# Antibody Fv mutations against an Acinetobacter CopG domain protein

The target is the ribbon-helix-helix protein CopG domain-containing protein from Acinetobacter: MKLHNPNPNEPTNLQMLVAEVKKSASSSYHGGYIQVPFRVEFASYTRLEALVKHTGSSRNKIMNDLLRIGIETLVASLDDETIKTLFEIETSITADLYASGKMKSGDQSDD

Starting Fv, with heavy (HC) and light (LC) chains each numbered sequentially: VH: QVQLVQSGAEVKKPGASVKVSCKASGYNFKRYLIHWVRQAPGQGLEWMGYIFPIADTTKYNEKFKGKATMTSDTSASTAYMELSSLRSDDTAVYYCARSPSNSPVLDYWGQGTTVTVSS VL: DIVMTQSPSTLSASVGDRVTITCKASQSIFKFLAWYQQKPGKAPKLLISDASSLQSGVPSRFSGSGSGTEFTLTISSLQPDDFATYFCQQLFPLPVTFGQGTKLEIK

Here is the predicted structure of the unmutated complex.
């Protein structure tokens, strides 16, 4: 069940995930994906699995929601010189991914 | 609340120059891209390029290199686009629009500036 | 440069209709596509990013789908406010390109 959008107030990514965990909203992401192996620390894994079981959402979705929130929070706390450096690096990585053909559509991760 | 307010309409003769401004408010101006998009009368949208104010970095569509110059003034939260050597086919509405630095999704747009070039 | 081709160029429909607008890319753009709505004399308004992610404040009757080279924008039950011109935009690679537009008119 999707939350009705109140007029001018956009919820943050954290607020949306909290609402989903409380069963008062749902969301989905359908953009492109890059497959990246990741070894989850034990304590984080048990919390992740509890969230997966409680929400009924896929592990991949919950992990991406948390990653998005984490990156957003980190970037908001960075200084301007670091943001400039990250932009240059991100631009180069995007160009390389497109040139290499390693980018995948969401249909590779739709389970 | 995010807002982009552009300078008013301009009427110019061929060969002249014009500088359009785009004043931003309601967000951290220097951390977002400002794109310029034109729309000729009765035509679709055409991307001209962007500026990233924090890095003072520009990327131009090759079609507009030498025609357009994009700058910004971070202390005034304002982006500028100058068009040189105007011709009648430069007549269009010129929009500024914001995107995150990692994706050219244009989430907020200025109201547009009409530039008319006529003899 | 990637060419974005929309169909149809003009669509006549009635309030309550389900309408579908198609956008085709000249090469795979994966899911890197956005949809915009533009009313006469106004700037475009973002509806959908990344092929299917609905922008905040956009009514849920709008939806997007597709990947690779073919994408659709669907309005499930057309409202009077939806009569406008719709543009798709590829997001990557640069340069950014737009479809030529689809004008949605009242029947």
């Amino acid at each position: 069940m999707k939350l009705h959008n109140p007029n001018p107030n956009e919820p943050t990514n954290l607020q949306m995930l909290v609402a989903e965990v409380k069963k008062s909203a749902s969301s989905s992401y359908h953009g492109g994906y890059i497959q990246v192996p990741f070894r989850v620390e034990f304590a984080s894994y048990t919390r992740l699995e509890a969230l997966v079981k409680h929400t009924g959402s896929s592990r991949n979705k919950i992990m991406n929601d948390l990653l998005r929130i984490g990156i957003e929070t980190l970037v908001a706390s960075l200084d301007d010189e670091t943001i400039k450096t990250l932009f240059e690096i991100e631009t180069s990585i995007t160009a390389d991914l497109y040139a290499s053909g390693k980018m995948k559509s969401g249909d590779q991760s739709d389970d | 609340q995010v807002q982009l307010v552009q300078s008013g309409a301009e009427v110019k003769k061929p060969g002249a120059s014009v500088k359009v401004s785009c004043k931003a408010s309601g967000y951290n101006f220097k951390r977002y891209l400002i794109h310029w998009v034109r729309q000729a009368p009765g035509q679709g949208l055409e991307w001209m390029g962007y500026i990233f104010p924090i890095a003072d970095t520009t990327k131009y569509n090759e079609k507009f290199k030498g025609k357009a110059t994009m700058t910004s003034d971070t202390s005034a939260s304002t982006a500028y686009m100058e068009l040189s050597s105007l011709r009648s086919d430069d007549t269009a509405v010129y929009y500024c629009a914001r995107s995150p630095s990692n994706s050219p999704v244009l989430d907020y747009w200025g109201q547009g500036t009409t530039v008319t070039v006529s003899s | 440069d990637i060419v974005m081709t929309q169909s149809p160029s003009t669509l006549s429909a009635s309030v309550g209709d389900r309408v579908t607008i198609t956008c085709k890319a000249s090469q795979s753009i994966f899911k890197f596509l956005a949809w915009y709505q533009q009313k006469p004399g106004k700037a475009p308004k973002l509806l959908i990013s990344d092929a299917s992610s609905l922008q905040s404040g956009v009514p849920s009757r709008f939806s997007g789908s597709g990947s690779g080279t073919e994408f659709t924008l669907t309005i499930s039950s057309l409202q009077p406010d939806d009569f406008a011109t719709y543009f798709c935009q590829q997001l990557f690679p640069l340069p950014v390109t737009f479809g030529q537009g689809t004008k949605l008119e009242i029947k």

All structures and binding effects described here are computed, not measured.

## Heavy-chain loops and LC position 31

HC V105L ranks about the same as the starting design, which remains the baseline. Neither side chain at this CDR-H3 position keeps contact with the target. A salt bridge appears between LC K31 and target D107, without evident benefit.

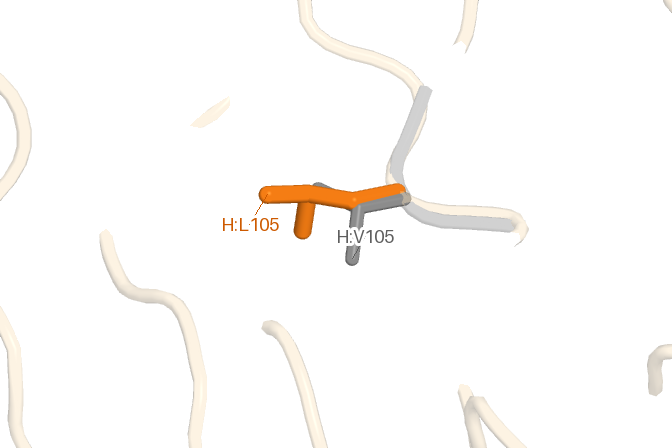
HC V105L has no target residue near enough to draw; close-ups show old side chains in gray, new ones in orange and target residues in blue. These views use one predicted model apiece and draw its polar contacts as dashes; the text follows the consensus of the predictions, so the two can differ.

HC I54L+A55S+S101T with LC S52T ranks better and becomes the baseline. In CDR-H2, HC L54 retains target D80 and I83 and also reaches K84. HC S55 and T101 keep their respective target partners, K84 and F87, while LC T52 loosens against target H30. Leucine's wider contact may help, but its effect is not isolated.

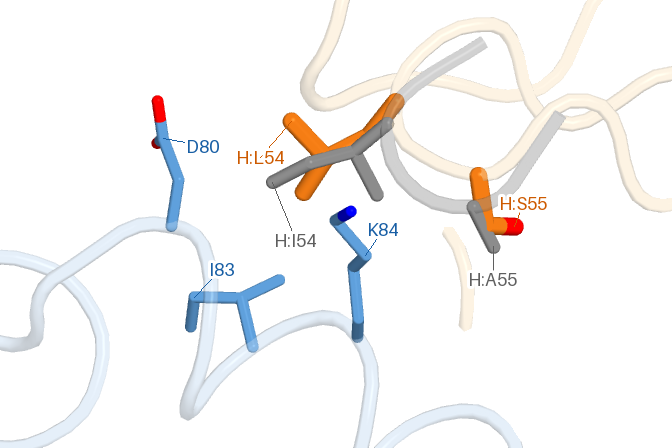
HC I54L+A55S beside target D80, I83 and K84.

The calculation disfavors HC F52V+T101V with LC Q27K+K31H. HC V101 still meets target F87, but HC V52 only grazes it, and HC L33, Y50 and T57 lose it as HC L54 gains it. Removing the ring at HC 52 plausibly loosens this hydrophobic cluster. LC H31 moves a backbone hydrogen bond from target H30 to G32.

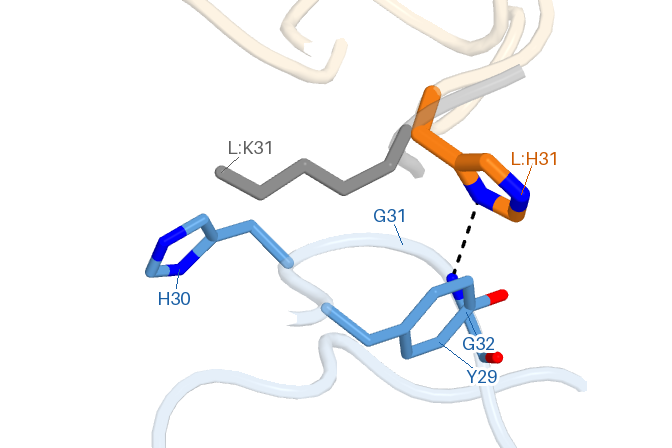
LC K31H with target Y29, H30, G31 and G32.

With HC P100K and LC K31G+Q55R, predicted affinity increases greatly, and all three are carried forward. LC G31 replaces lysine's hydrogen bond to target H30 with a backbone-to-backbone bond to target G31. Glycine may let the loops draw closer, since LC F32 now meets target G31 and LC D50 meets target Y29. HC K100 and LC R55 lightly contact the acidic target residues E72 and E10, respectively, and HC Y108 gains a hydrogen bond to the latter. No single mutation can be credited.

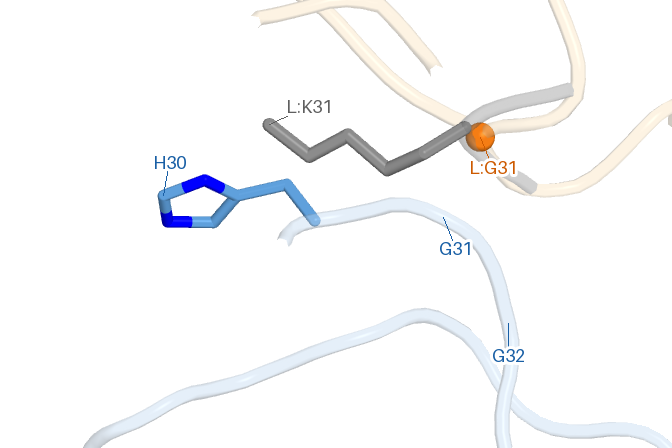
LC K31G next to target H30, G31 and G32.

## Light-chain loops and their heavy-chain neighbors

HC R31V+Y108W with LC F30N+R55G is predicted to be highly damaging. HC V31 keeps target I83 but cannot supply arginine's salt bridge to D80 or its hydrogen bonds to the V75 and L78 backbone. LC N30 loses the aromatic contact with target Y98, HC W108 loses the hydrogen bond to target E10, and LC G55 makes no lasting contact. Any of these losses could contribute.

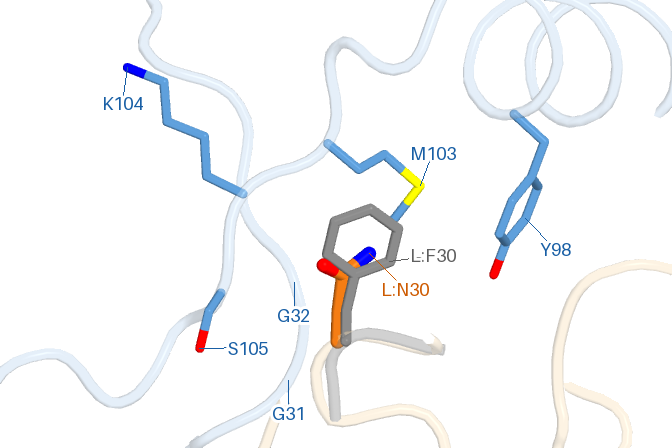
LC F30N among target G32, Y98, M103, K104 and S105.

LC G31N+T52S+F92M+P93G ranks worse than the baseline. LC N31 rests against target H30 and G31 without glycine's backbone pairing, and LC S52 lacks the hydrogen bond that threonine makes to target H30 in this baseline. In CDR-L3, M92 loses target T94 and G93 loses target Y98. New contacts from LC I2 and Q27 to that tyrosine apparently do not compensate.

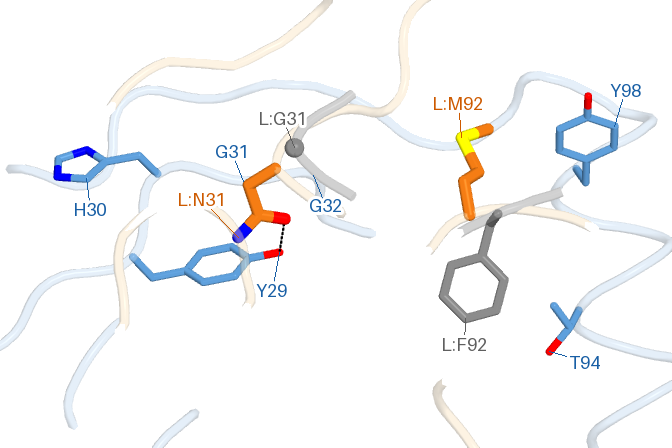
LC G31N+F92M with target H30, G31, T94 and Y98.

HC L54D with LC F30T+S56Y is predicted to destabilize the complex severely. The mutant cannot be placed reliably on the target, so only the old contacts offer clues. Aspartate at HC 54 would put negative charge beside target D80 and the nonpolar I83, while threonine at LC 30 would offer less surface to target Y98, M103 and K104. Tyrosine at LC 56 would add bulk near target P11.

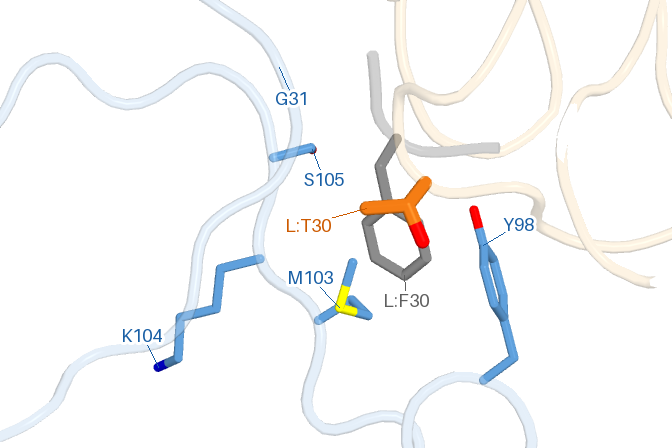
LC F30T shown with target Y98, M103 and K104.

HC L33Y with LC G31L+S56N+F92V is strongly disfavored. The Fv shifts, and LC N56 gains hydrogen bonds to target N13 and the P11 backbone. However, LC L31 gives up the backbone pairing and LC V92 loses target T94. HC Y33 stays on target F87 while HC Y50 and T57 leave it. The added polar contacts seem insufficient to offset these losses.

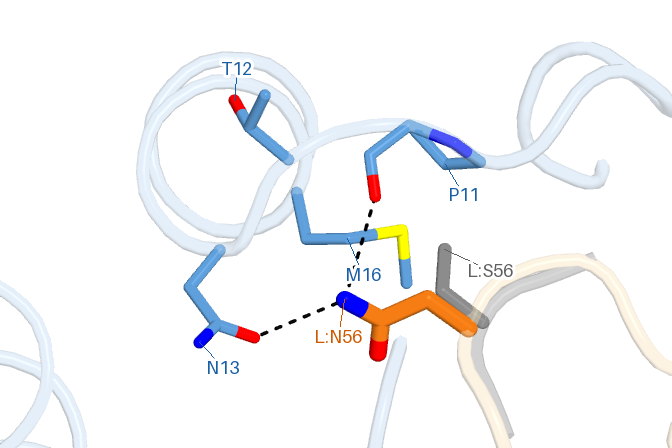
LC S56N near target P11, T12, N13 and M16, with the old binder overlaid on the new pose.

## CDR-H3 and CDR-L1

On the current baseline, HC V105L is predicted to be advantageous and is kept. The residue still has no lasting target contact, but LC I2 gains target Y98 and LC F92 gains target L97. The effect is presumably indirect, and the contacts do not explain why it was absent in the starting design.

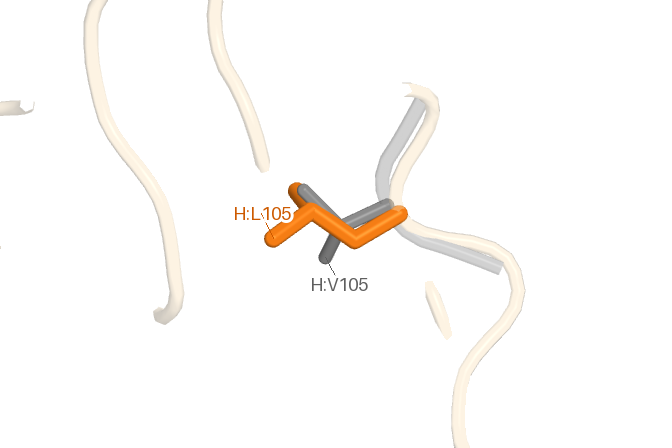
HC V105L, with no target residue within drawing range.

Predicted affinity decreases with LC F30G. Phenylalanine lies against target Y98, M103 and K104, whereas glycine only skims target residues 103 to 106. The neighboring LC S28 and G31 also lose their backbone hydrogen bonds, suggesting that the ring both buries surface and positions CDR-L1.

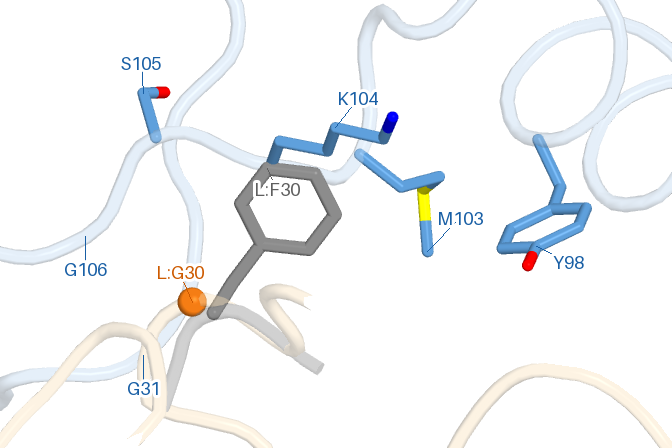
LC F30G with target Y98 and M103 through G106.

## Contacts around target D80, F87 and Y98

The mutant HC R31T+Y50D with LC S28H+F32L ranks worse. HC T31, like valine earlier, retains target I83 but loses arginine's salt bridge and hydrogen bonds. HC D50 leaves target F87, a poor partner for a carboxylate, and LC L32 loses target G32 and M103. LC H28 preserves the bond to target Y98, which uses the binder's backbone.

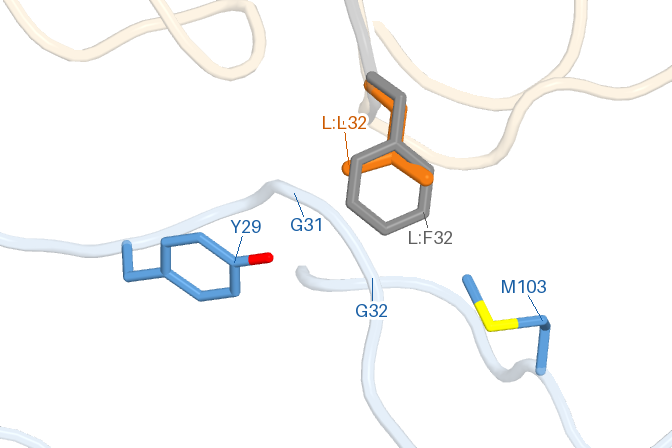
LC F32L beside target Y29, G31, G32 and M103.

The calculation heavily disfavors HC L33F with LC T52S+F92M. LC F92 spans target T94, L97, Y98 and M103, but methionine retains only Y98. HC F33 contacts target F87 while HC Y50 loses it, as happened with tyrosine at HC 33, which suggests crowding. LC S52 keeps its hydrogen bond to target H30.

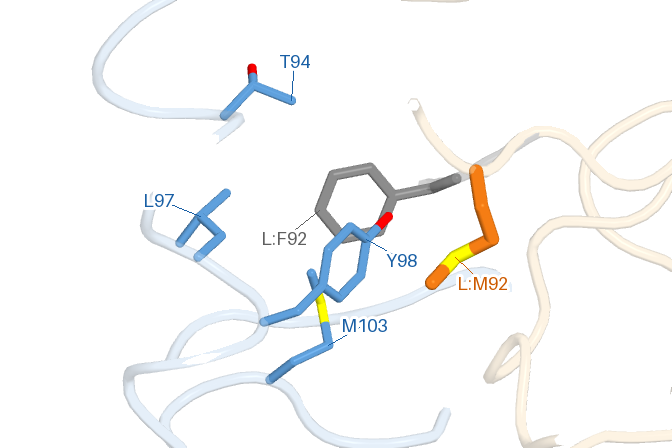
LC F92M against target T94, L97, Y98 and M103.

HC K30Y is predicted to destabilize the complex. This CDR-H1 lysine forms a salt bridge with target D80, whereas the neutral tyrosine finds no stable partner. The lost charge pairing is the likeliest cause, although distant contacts also lapse, including the bond from HC Y108 to target E10.

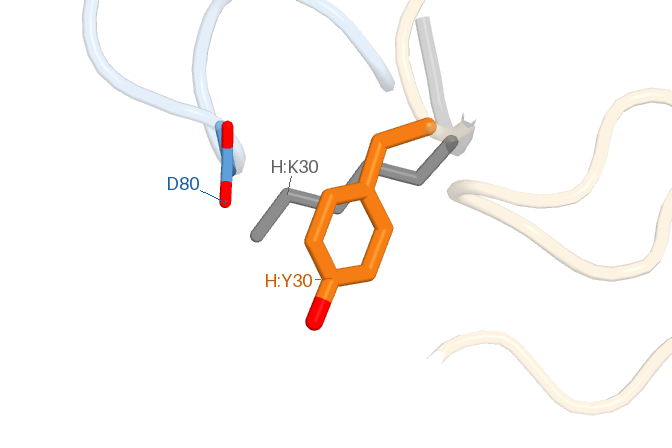
HC K30Y and target D80.

HC F29S+L54A with LC T52S+F92M ranks far worse. The short HC A54 loses target D80 and I83 and scarcely reaches K84, while LC M92 again holds only target Y98. HC 29 has no lasting target contact either way, but its phenylalanine may support CDR-H1 from within.

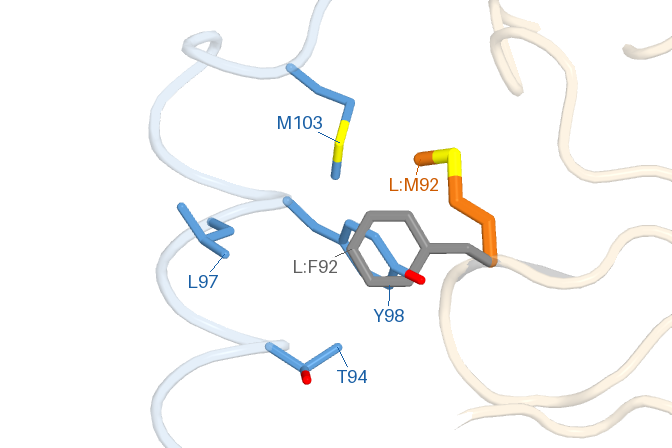
LC F92M in this mutant, with target T94, L97, Y98 and M103.

LC F32V lowers predicted affinity. The ring contacts target G31, G32 and M103, whereas valine merely brushes the glycines. The Fv shifts and LC S28 and G31 lose their backbone hydrogen bonds, so the ring probably helps seat CDR-L1.

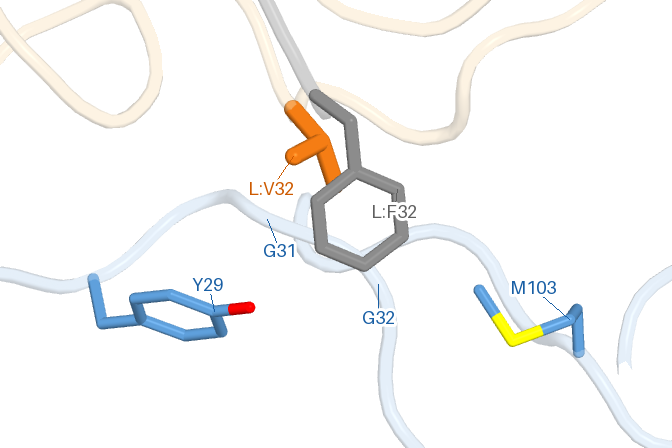
LC F32V near target Y29, G31, G32 and M103.

## The whole interface

The best design carries HC I54L+A55S+P100K+S101T+V105L and LC K31G+S52T+Q55R. It ranks far better than the start, with a confidently predicted interface.

Its sequence: VH: QVQLVQSGAEVKKPGASVKVSCKASGYNFKRYLIHWVRQAPGQGLEWMGYIFPLSDTTKYNEKFKGKATMTSDTSASTAYMELSSLRSDDTAVYYCARSKTNSPLLDYWGQGTTVTVSS VL: DIVMTQSPSTLSASVGDRVTITCKASQSIFGFLAWYQQKPGKAPKLLISDATSLRSGVPSRFSGSGSGTEFTLTISSLQPDDFATYFCQQLFPLPVTFGQGTKLEIK

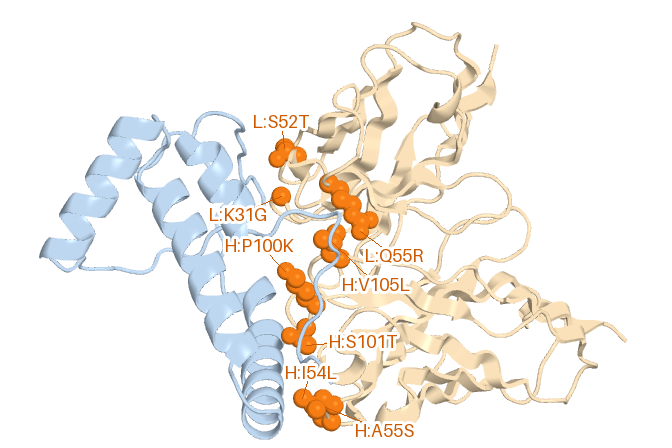
The final complex, with the target pale blue, the binder pale orange and side chains that differ from the start as orange spheres.

The predictions favor aromatic side chains at LC 30, 32 and 92, around target Y98 and M103. Single mutations support F30 and F32, while the evidence for F92 comes from combinations. Combinations also favor glycine at LC 31, the only residue tried there that pairs backbone to backbone with target G31.

Target D80 favors positive partners at HC 30 and probably HC 31. In the final model, HC K100 and LC R55 extend this pattern through salt bridges to target E72 and E10. Target F87 is best accommodated by HC L33, Y50 and F52, with HC L54 covering target I83 and K84. Leucine at HC 105 helps only in the later background.

The calculations argue against shrinking the interface aromatics, removing positive charge near target D80, adding a side chain at LC 31 or placing a ring at HC 33.